# Nanobody side chains at the interface with IF-1

The target is bacterial translation initiation factor IF-1, a small protein that helps start protein synthesis on the ribosome. Its site spans several strands and adjoining loops, mixing hydrophobic, polar and charged residues.

Target sequence: MSRDDLIQLDGTVVEVLTDGNFKVETDTGQALLARLAGKLRKFRIRVILGDRVTVGVSPYDPSHGLILHRHREDNRGPAGPPPRRGNRR

Starting nanobody (VHH): QVQLVESGGGLVQAGDSLRLSCAASGRTSSTLAMGWFRQAPGKERERVASINVQNGRTDYADSVKGRFTISRDNAKRTLYLQMNTLKPEDTAVYYCAALFIDLKVYWGQGTQVTVSS

This is the structural model for those sequences.
């Protein structure tokens, strides 16, 4: 599974799928199917819904990629704007 | 129909610097990311450096970290690779690649870099 991935993008995990697959949405809205790179699996890095990630995209299969890096800065990242119920003023 | 054209390659001595350029032309969607790749004789093509066009974030192969710098002039749609402290093992054909919002990847034709000891 691990190839020298050619192009790196940043995005957010929007779906955790079976068999170690993830759906990642890039910052401009492109959906990619990705798996953890072997390095992350070797070090048992856990990736969950809402994580910010770097995805490497292969030129031979540009709709699929490898999650190369988990960007874990704080717990505020995945929150975004909070749900607004009755927040009208 | 996007065209990428690399330039700046050549024959240099170990320790020298070169700057590669990759000019993009043609009508296209927005670019997500660009990168430099290289292929030495008898080897697989490998990533050298990449840049996320949207946020400017860069990444480098371990073998070039600290010596090479990727950058992009967004107005000119031109990608650069500044290669300092060149070594004979940097000898390769260098390719520019671009990934677009439709998830298509376009490659240039390559420019040869040869570093003699």
């Amino acid at each position: 599974m691990s190839r020298d991935d050619l192009i790196q993008l940043d995005g957010t995990v929007v779906e955790v799928l079976t068999d170690g697959n993830f759906k990642v949405e890039t910052d401009t809205g492109q959906a990619l199917l990705a798996r953890l790179a072997g390095k992350l699996r070797k070090f048992r890095i856990r990736v969950i819904l809402g994580d910010r990630v770097t995805v490497g995209v292969s030129p031979y299969d540009p709709s699929h990629g490898l999650i190369l890096h988990r960007h874990r800065e704080d717990n505020r990242g995945p929150a975004g704007p909070p749900p607004r119920r009755g927040n009208r003023r | 129909q996007v065209q990428l054209v690399e330039s700046g390659g050549g024959l240099v001595q170990a320790g020298d610097s070169l700057r590669l350029s990759c000019a993009a032309s043609g009508r296209t969607s927005s670019t997500l990311a660009m990168g430099w790749f290289r292929q030495a004789p008898g080897k697989e093509r490998e990533r050298v450096a990449s840049i996320n066009v949207q946020n400017g974030r860069t990444d480098y192969a371990d073998s070039v970290k600290g010596r090479f710098t990727i950058s992009r002039d967004n107005a000119k749609r031109t990608l650069y690779l500044q290669m300092n402290t060149l070594k004979p093992e940097d000898t390769a054909v260098y390719y520019c690649a671009a990934l677009f919002i439709d998830l298509k990847v376009y490659w240039g034709q390559g420019t040869q870099v040869t570093v003699s000891s």

Numbering is sequential along each chain, and residues belong to the binder unless marked as the target's. All structures and outcomes are computed rather than measured, with each effect drawn from a comparison of predicted interfaces. Every variant is made from and compared with the current lead, initially the starting nanobody.

## CDR contacts around the target strands

S50G/N52I/L103G underperforms the start by a wide margin in silico. Originally, L103 rests against target Q30, L32 and S63, while S50 and N52 only graze the strand around target Q8. The variant cannot be placed reliably. Its glycines remove side chains and add flexibility, but no single change can be blamed.

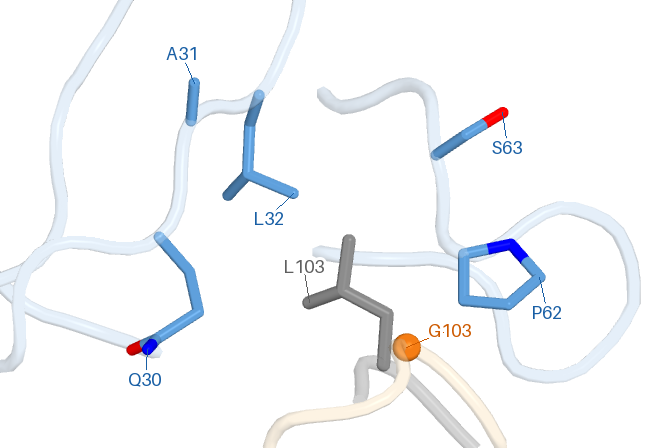
L103G near target Q30, L32 and S63, with the old side chain gray, the new one orange and target residues blue. In every panel, a dashed line is a polar contact in that particular model; only those that persist from model to model count as bonds in the text.

L103M performs about as well as the start and is not kept. Methionine still meets target Q30 but trades target L32 and S63 for P62, while I101 loses its packing against target Q30. A flexible hydrophobic chain of similar size appears tolerable here.

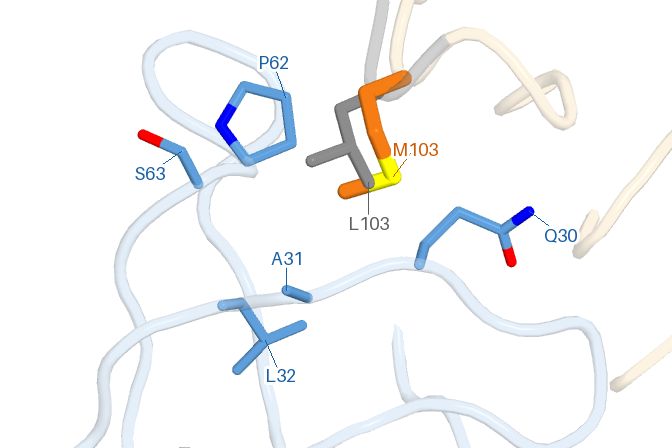
L103M beside target Q30, L32, P62 and S63.

With N52K, the design underperforms heavily. N52 lies at the edge of contact with target Q8, L9 and D10. Lysine could in principle pair with that aspartate, but no dependable complex emerges, suggesting that a long side chain fits poorly beside the strand.

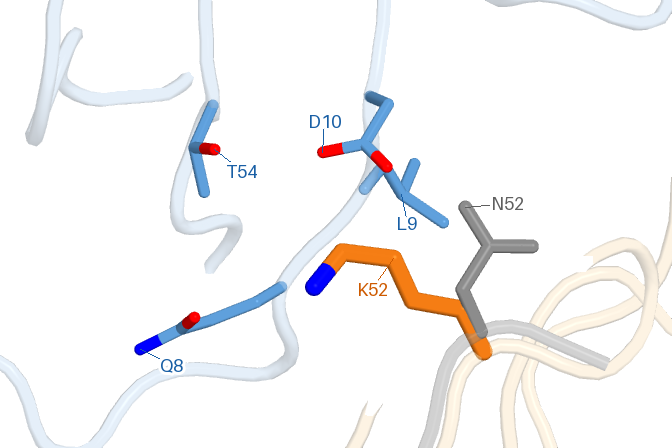
N52K near target Q8, L9 and D10.

L32I/S50T/N55R outperforms the start in silico and becomes the current lead. In CDR1, I32 keeps leucine's contacts with target L9 and Q30 and adds target T28. In CDR2, T50 nestles against target I7, where serine made little contact. R55 replaces a hydrogen bond to target D10 with packing and forms a salt bridge to target D27, despite the like charge of target R52 nearby. N52 and Q54 also gain hydrogen bonds to the target backbone, at Q8 and D10 respectively. This comparison cannot divide the credit among the changes.

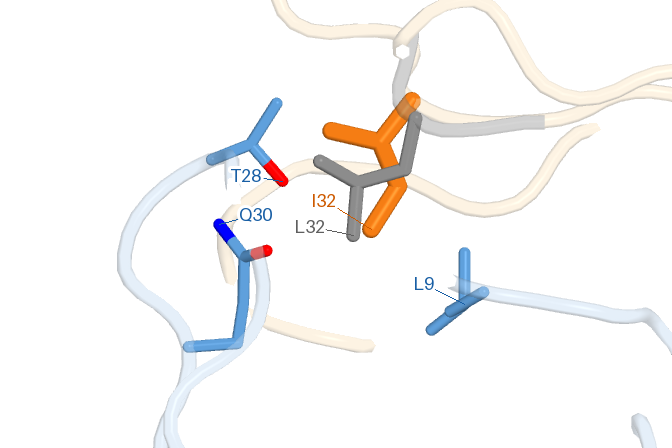
L32I beside target L9, T28 and Q30.

L99W greatly underperforms the current lead. In CDR3, L99 sits on a hydrophobic patch formed by target I7, L9 and P62. Tryptophan yields no reliable placement, plausibly because its rings need more room than the patch offers.

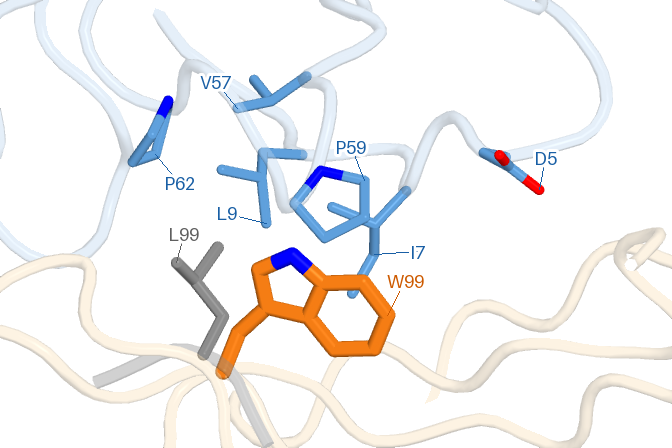
L99W near target I7, L9, V57 and P62.

The reversion I32L underperforms, so I32 stays. Leucine loses target T28, and the bonds from N52 and Q54 to the target backbone disappear, as does Q54's contact with target L9. Packing gained by R47, I101 and V105 does not compensate. This isolates a benefit of isoleucine, whose branching near the backbone may help seat neighbouring CDR2.

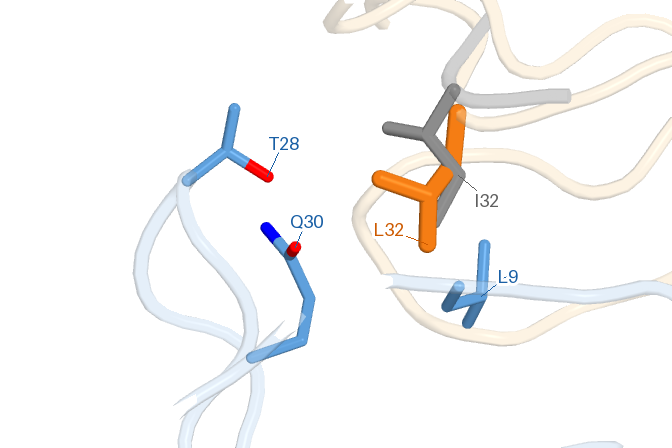
I32L beside target L9, T28 and Q30.

## The CDR2 polar network and CDR3 packing

L103Y underperforms severely in silico. Leucine in the current lead fits among target Q30, L32, P62 and S63, whereas the tyrosine variant has no trustworthy arrangement. A larger, rigid ring may suit this surface poorly.

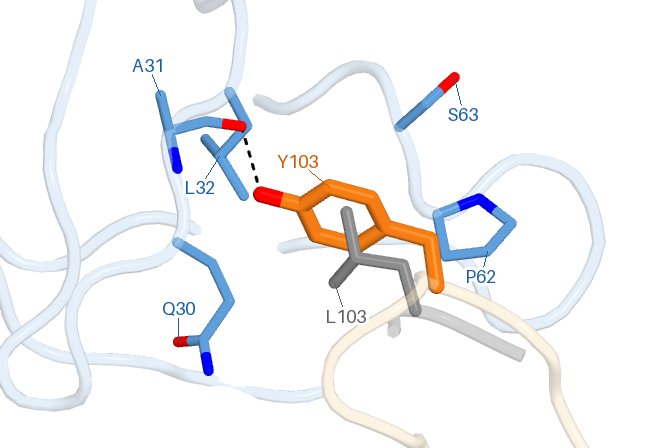
L103Y among target Q30, L32, P62 and S63.

A33L/Q54H/R55N also underperforms by far. Beforehand, A33 skims target I7 and L9, Q54 hydrogen-bonds to target T28 and the target D10 backbone, and R55 pairs with target D27. Crowding, altered hydrogen bonding and loss of charge could each contribute, but the modelled complex is too uncertain to distinguish them.

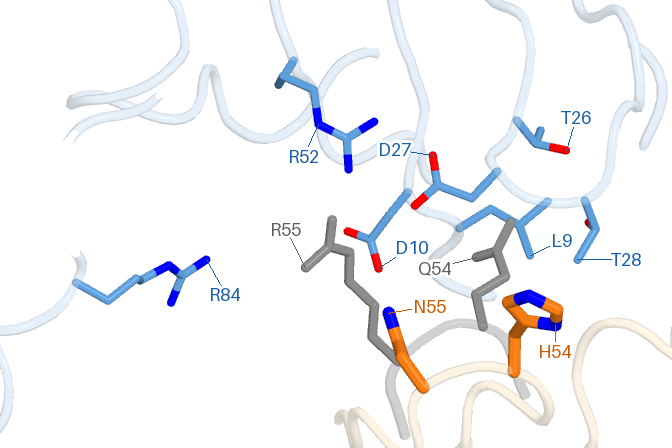
Q54H/R55N laid onto the earlier design's pose, near target D10, D27, T28 and R52.

For N52H, the result is another large underperformance. N52 now hydrogen-bonds to target D10 and the backbone of target Q8, and histidine leaves the complex poorly defined. Together with the lysine result, this suggests a need for a compact polar side chain.

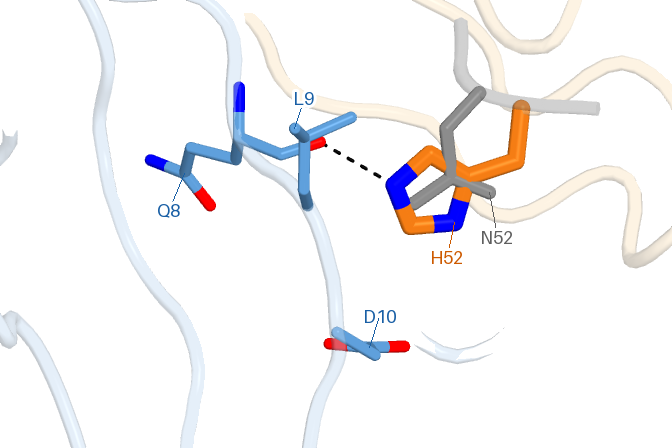
N52H beside target Q8, L9 and D10.

R55Q/L99I/L103F falls far short of the current lead and gives no credible placement. It removes the charge that pairs with target D27 and reshapes both leucines that contact target P62. Phenylalanine may share tyrosine's difficulty at 103, although its effect is not isolated.

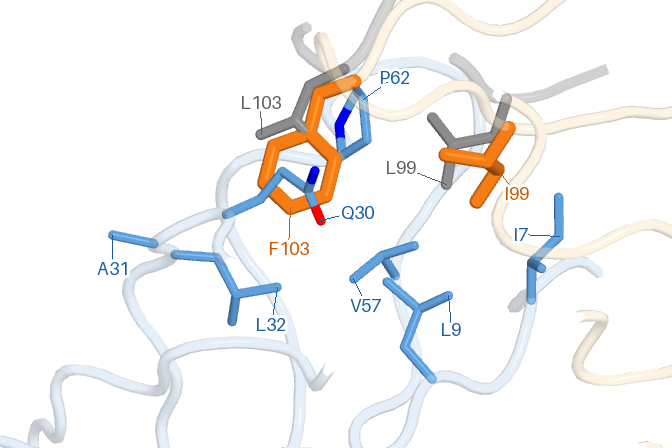
L99I/L103F near target I7, L9, Q30, L32 and P62.

I101V/L103I/V105S underperforms sharply. The backbone of I101 hydrogen-bonds to target Q30, which V101 only brushes, and I103 loses target S63. S105 keeps valine's contact with target P59 and adds a hydrogen bond to its backbone. Elsewhere, F37, R47 and T50 lose packing against target P59, D5 and I7 respectively, suggesting that the combined changes shift the binder.

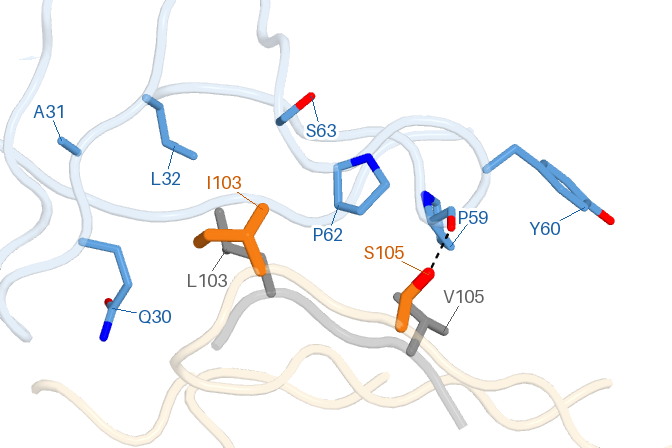
L103I/V105S near target Q30, L32, P59, P62 and S63.

Q54R underperforms by a large margin in silico. Glutamine lies against target L9, D27 and T28 and hydrogen-bonds to both target T28 and the target D10 backbone. Arginine bonds only to the backbone of target D27. N52 loses its bond to target D10 and R55 its packing there, although R57 gains a bond to target T54. The shorter amide seems better suited to bridging the two target segments.

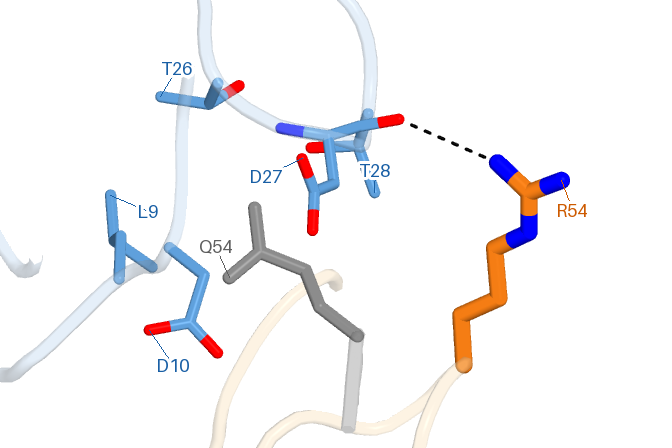
Q54R among target L9, D10, T26, D27 and T28.

## The CDR1 edge and contacts around the target's proline loop

T31I outperforms the current lead and is carried forward. Neither residue at this CDR1 position touches the target consistently, so direct contacts do not explain the gain. R47 newly meets target D4 and Q54 bonds to target T26, which may reflect an indirect effect on loop positioning.

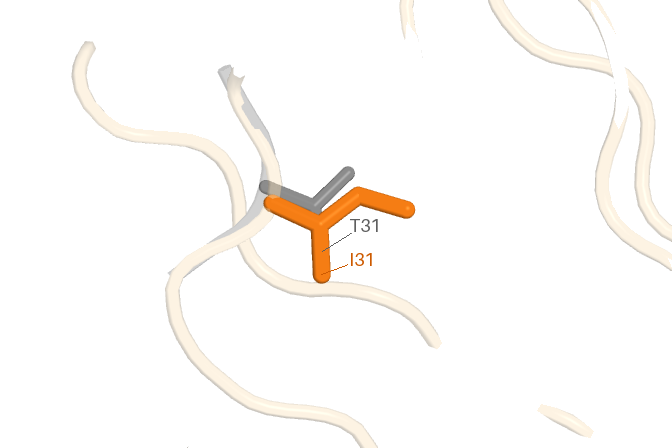
T31I, with no target residue close enough to be drawn.

V105T outperforms in silico as well, giving a new current lead. Threonine has nearly valine's shape and retains the packing against target P59, while adding a hydrogen bond to that residue's backbone. The hydroxyl probably accounts for the gain. Serine makes the same bond in the unsuccessful I101V/L103I/V105S variant, where its own effect cannot be separated.

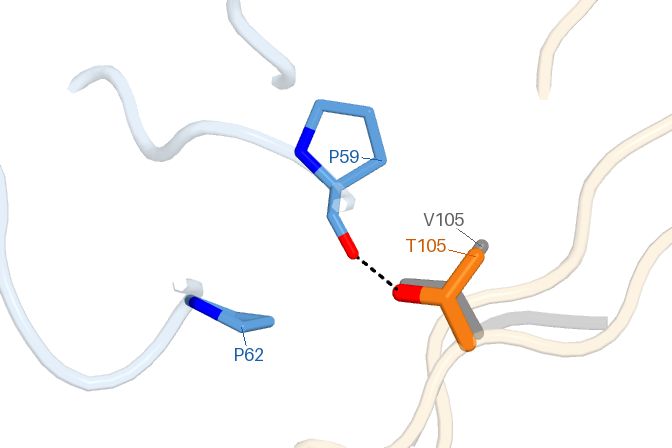
V105T beside target P59 and P62.

I101S roughly matches the current lead and is not adopted. The backbone hydrogen bond to target Q30 gives way to a glancing contact. That so different a residue is tolerated suggests the isoleucine side chain contributes little.

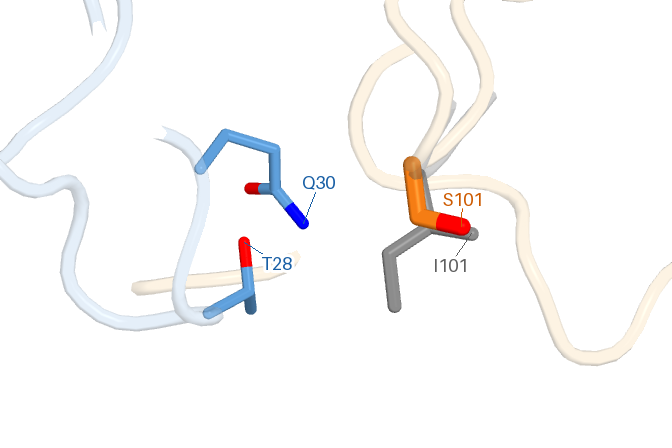
I101S near target T28 and Q30.

T50M/D59A/L103I underperforms drastically, with no dependable complex. Methionine adds length where T50 meets target I7, alanine removes the group that hydrogen-bonds to target Q8, and isoleucine moves a branch point beside target L32. Any of these could be responsible.

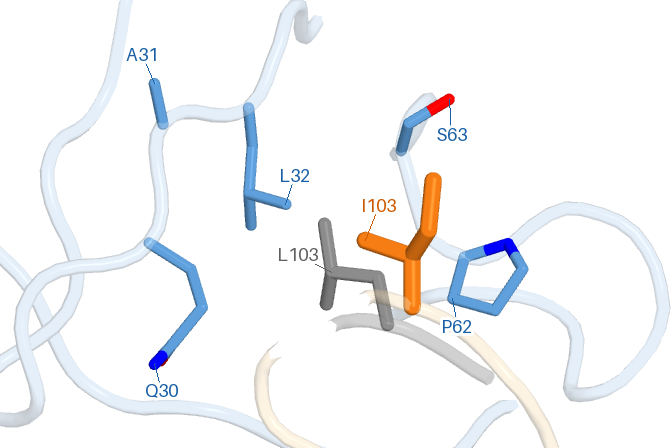
L103I laid onto the earlier design's pose, near target Q30, L32, P62 and S63.

R57F/L99V/I101V likewise underperforms greatly and cannot be positioned with confidence. It removes R57's salt bridge to target D10 and shortens the side chain reaching target I7, L9 and P62. Since position 101 tolerates serine, the other two changes are likelier causes, though neither is tested alone.

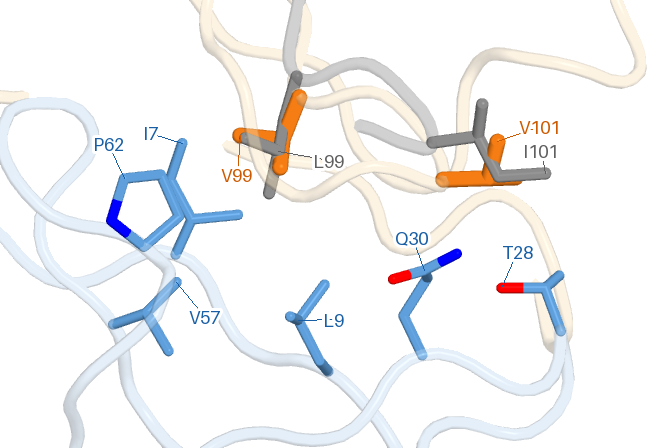
L99V/I101V near target I7, L9, Q30 and P62.

L103Y, now made alongside I31 and T105, again underperforms severely in silico. This time tyrosine keeps all of leucine's partners and hydrogen-bonds to the backbone of target A31, while I101 gains packing against target Q30. The contacts do not explain the loss, and they show that added interactions need not improve a design.

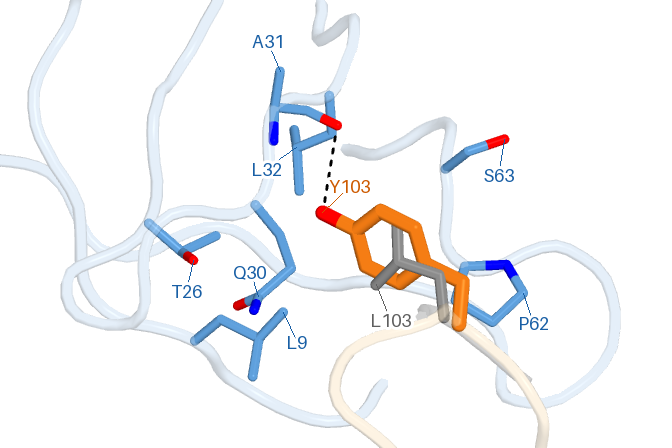
L103Y among target Q30, A31, L32, P62 and S63.

## The whole interface

The best design carries T31I/L32I/S50T/N55R/V105T. It far outperforms the start in silico, and its interface is predicted with confidence.

Final sequence: QVQLVESGGGLVQAGDSLRLSCAASGRTSSIIAMGWFRQAPGKERERVATINVQRGRTDYADSVKGRFTISRDNAKRTLYLQMNTLKPEDTAVYYCAALFIDLKTYWGQGTQVTVSS

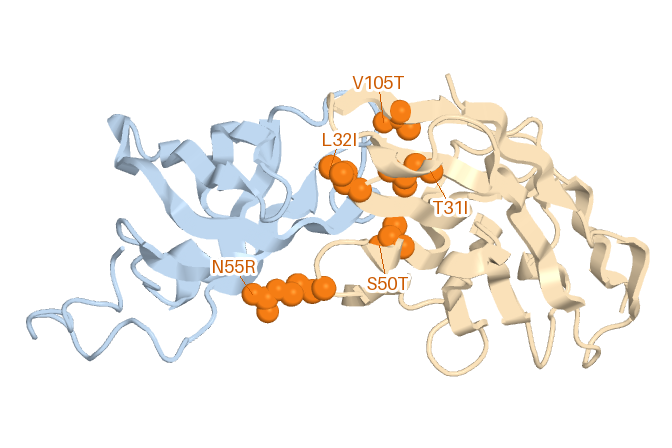
The final complex, with the target pale blue, the binder pale orange and side chains that differ from the start as orange spheres.

The predictions favor a polar CDR2 facing target Q8, D10 and T26 to T28. The amides N52 and Q54 supply hydrogen bonds, R55 and R57 pair with target D27 and D10 respectively, and D59 bonds to target Q8. Evidence is firmest for the amides, since the other three are changed only in combination.

For packing, the predictions favor medium aliphatic side chains: I32 against target L9 and T28, L99 on target I7, L9 and P62, and leucine or methionine at 103. T50 adds a small contact with target I7, while T105 both packs and hydrogen-bonds at target P59, alongside framework F37 and W107. Isoleucine at 31 appears to help indirectly, and position 101 accepts serine.

The changes to avoid, by these predictions, are large aromatic rings at 99 and 103, bulkier or basic replacements for N52 and Q54, and a return to leucine at 32.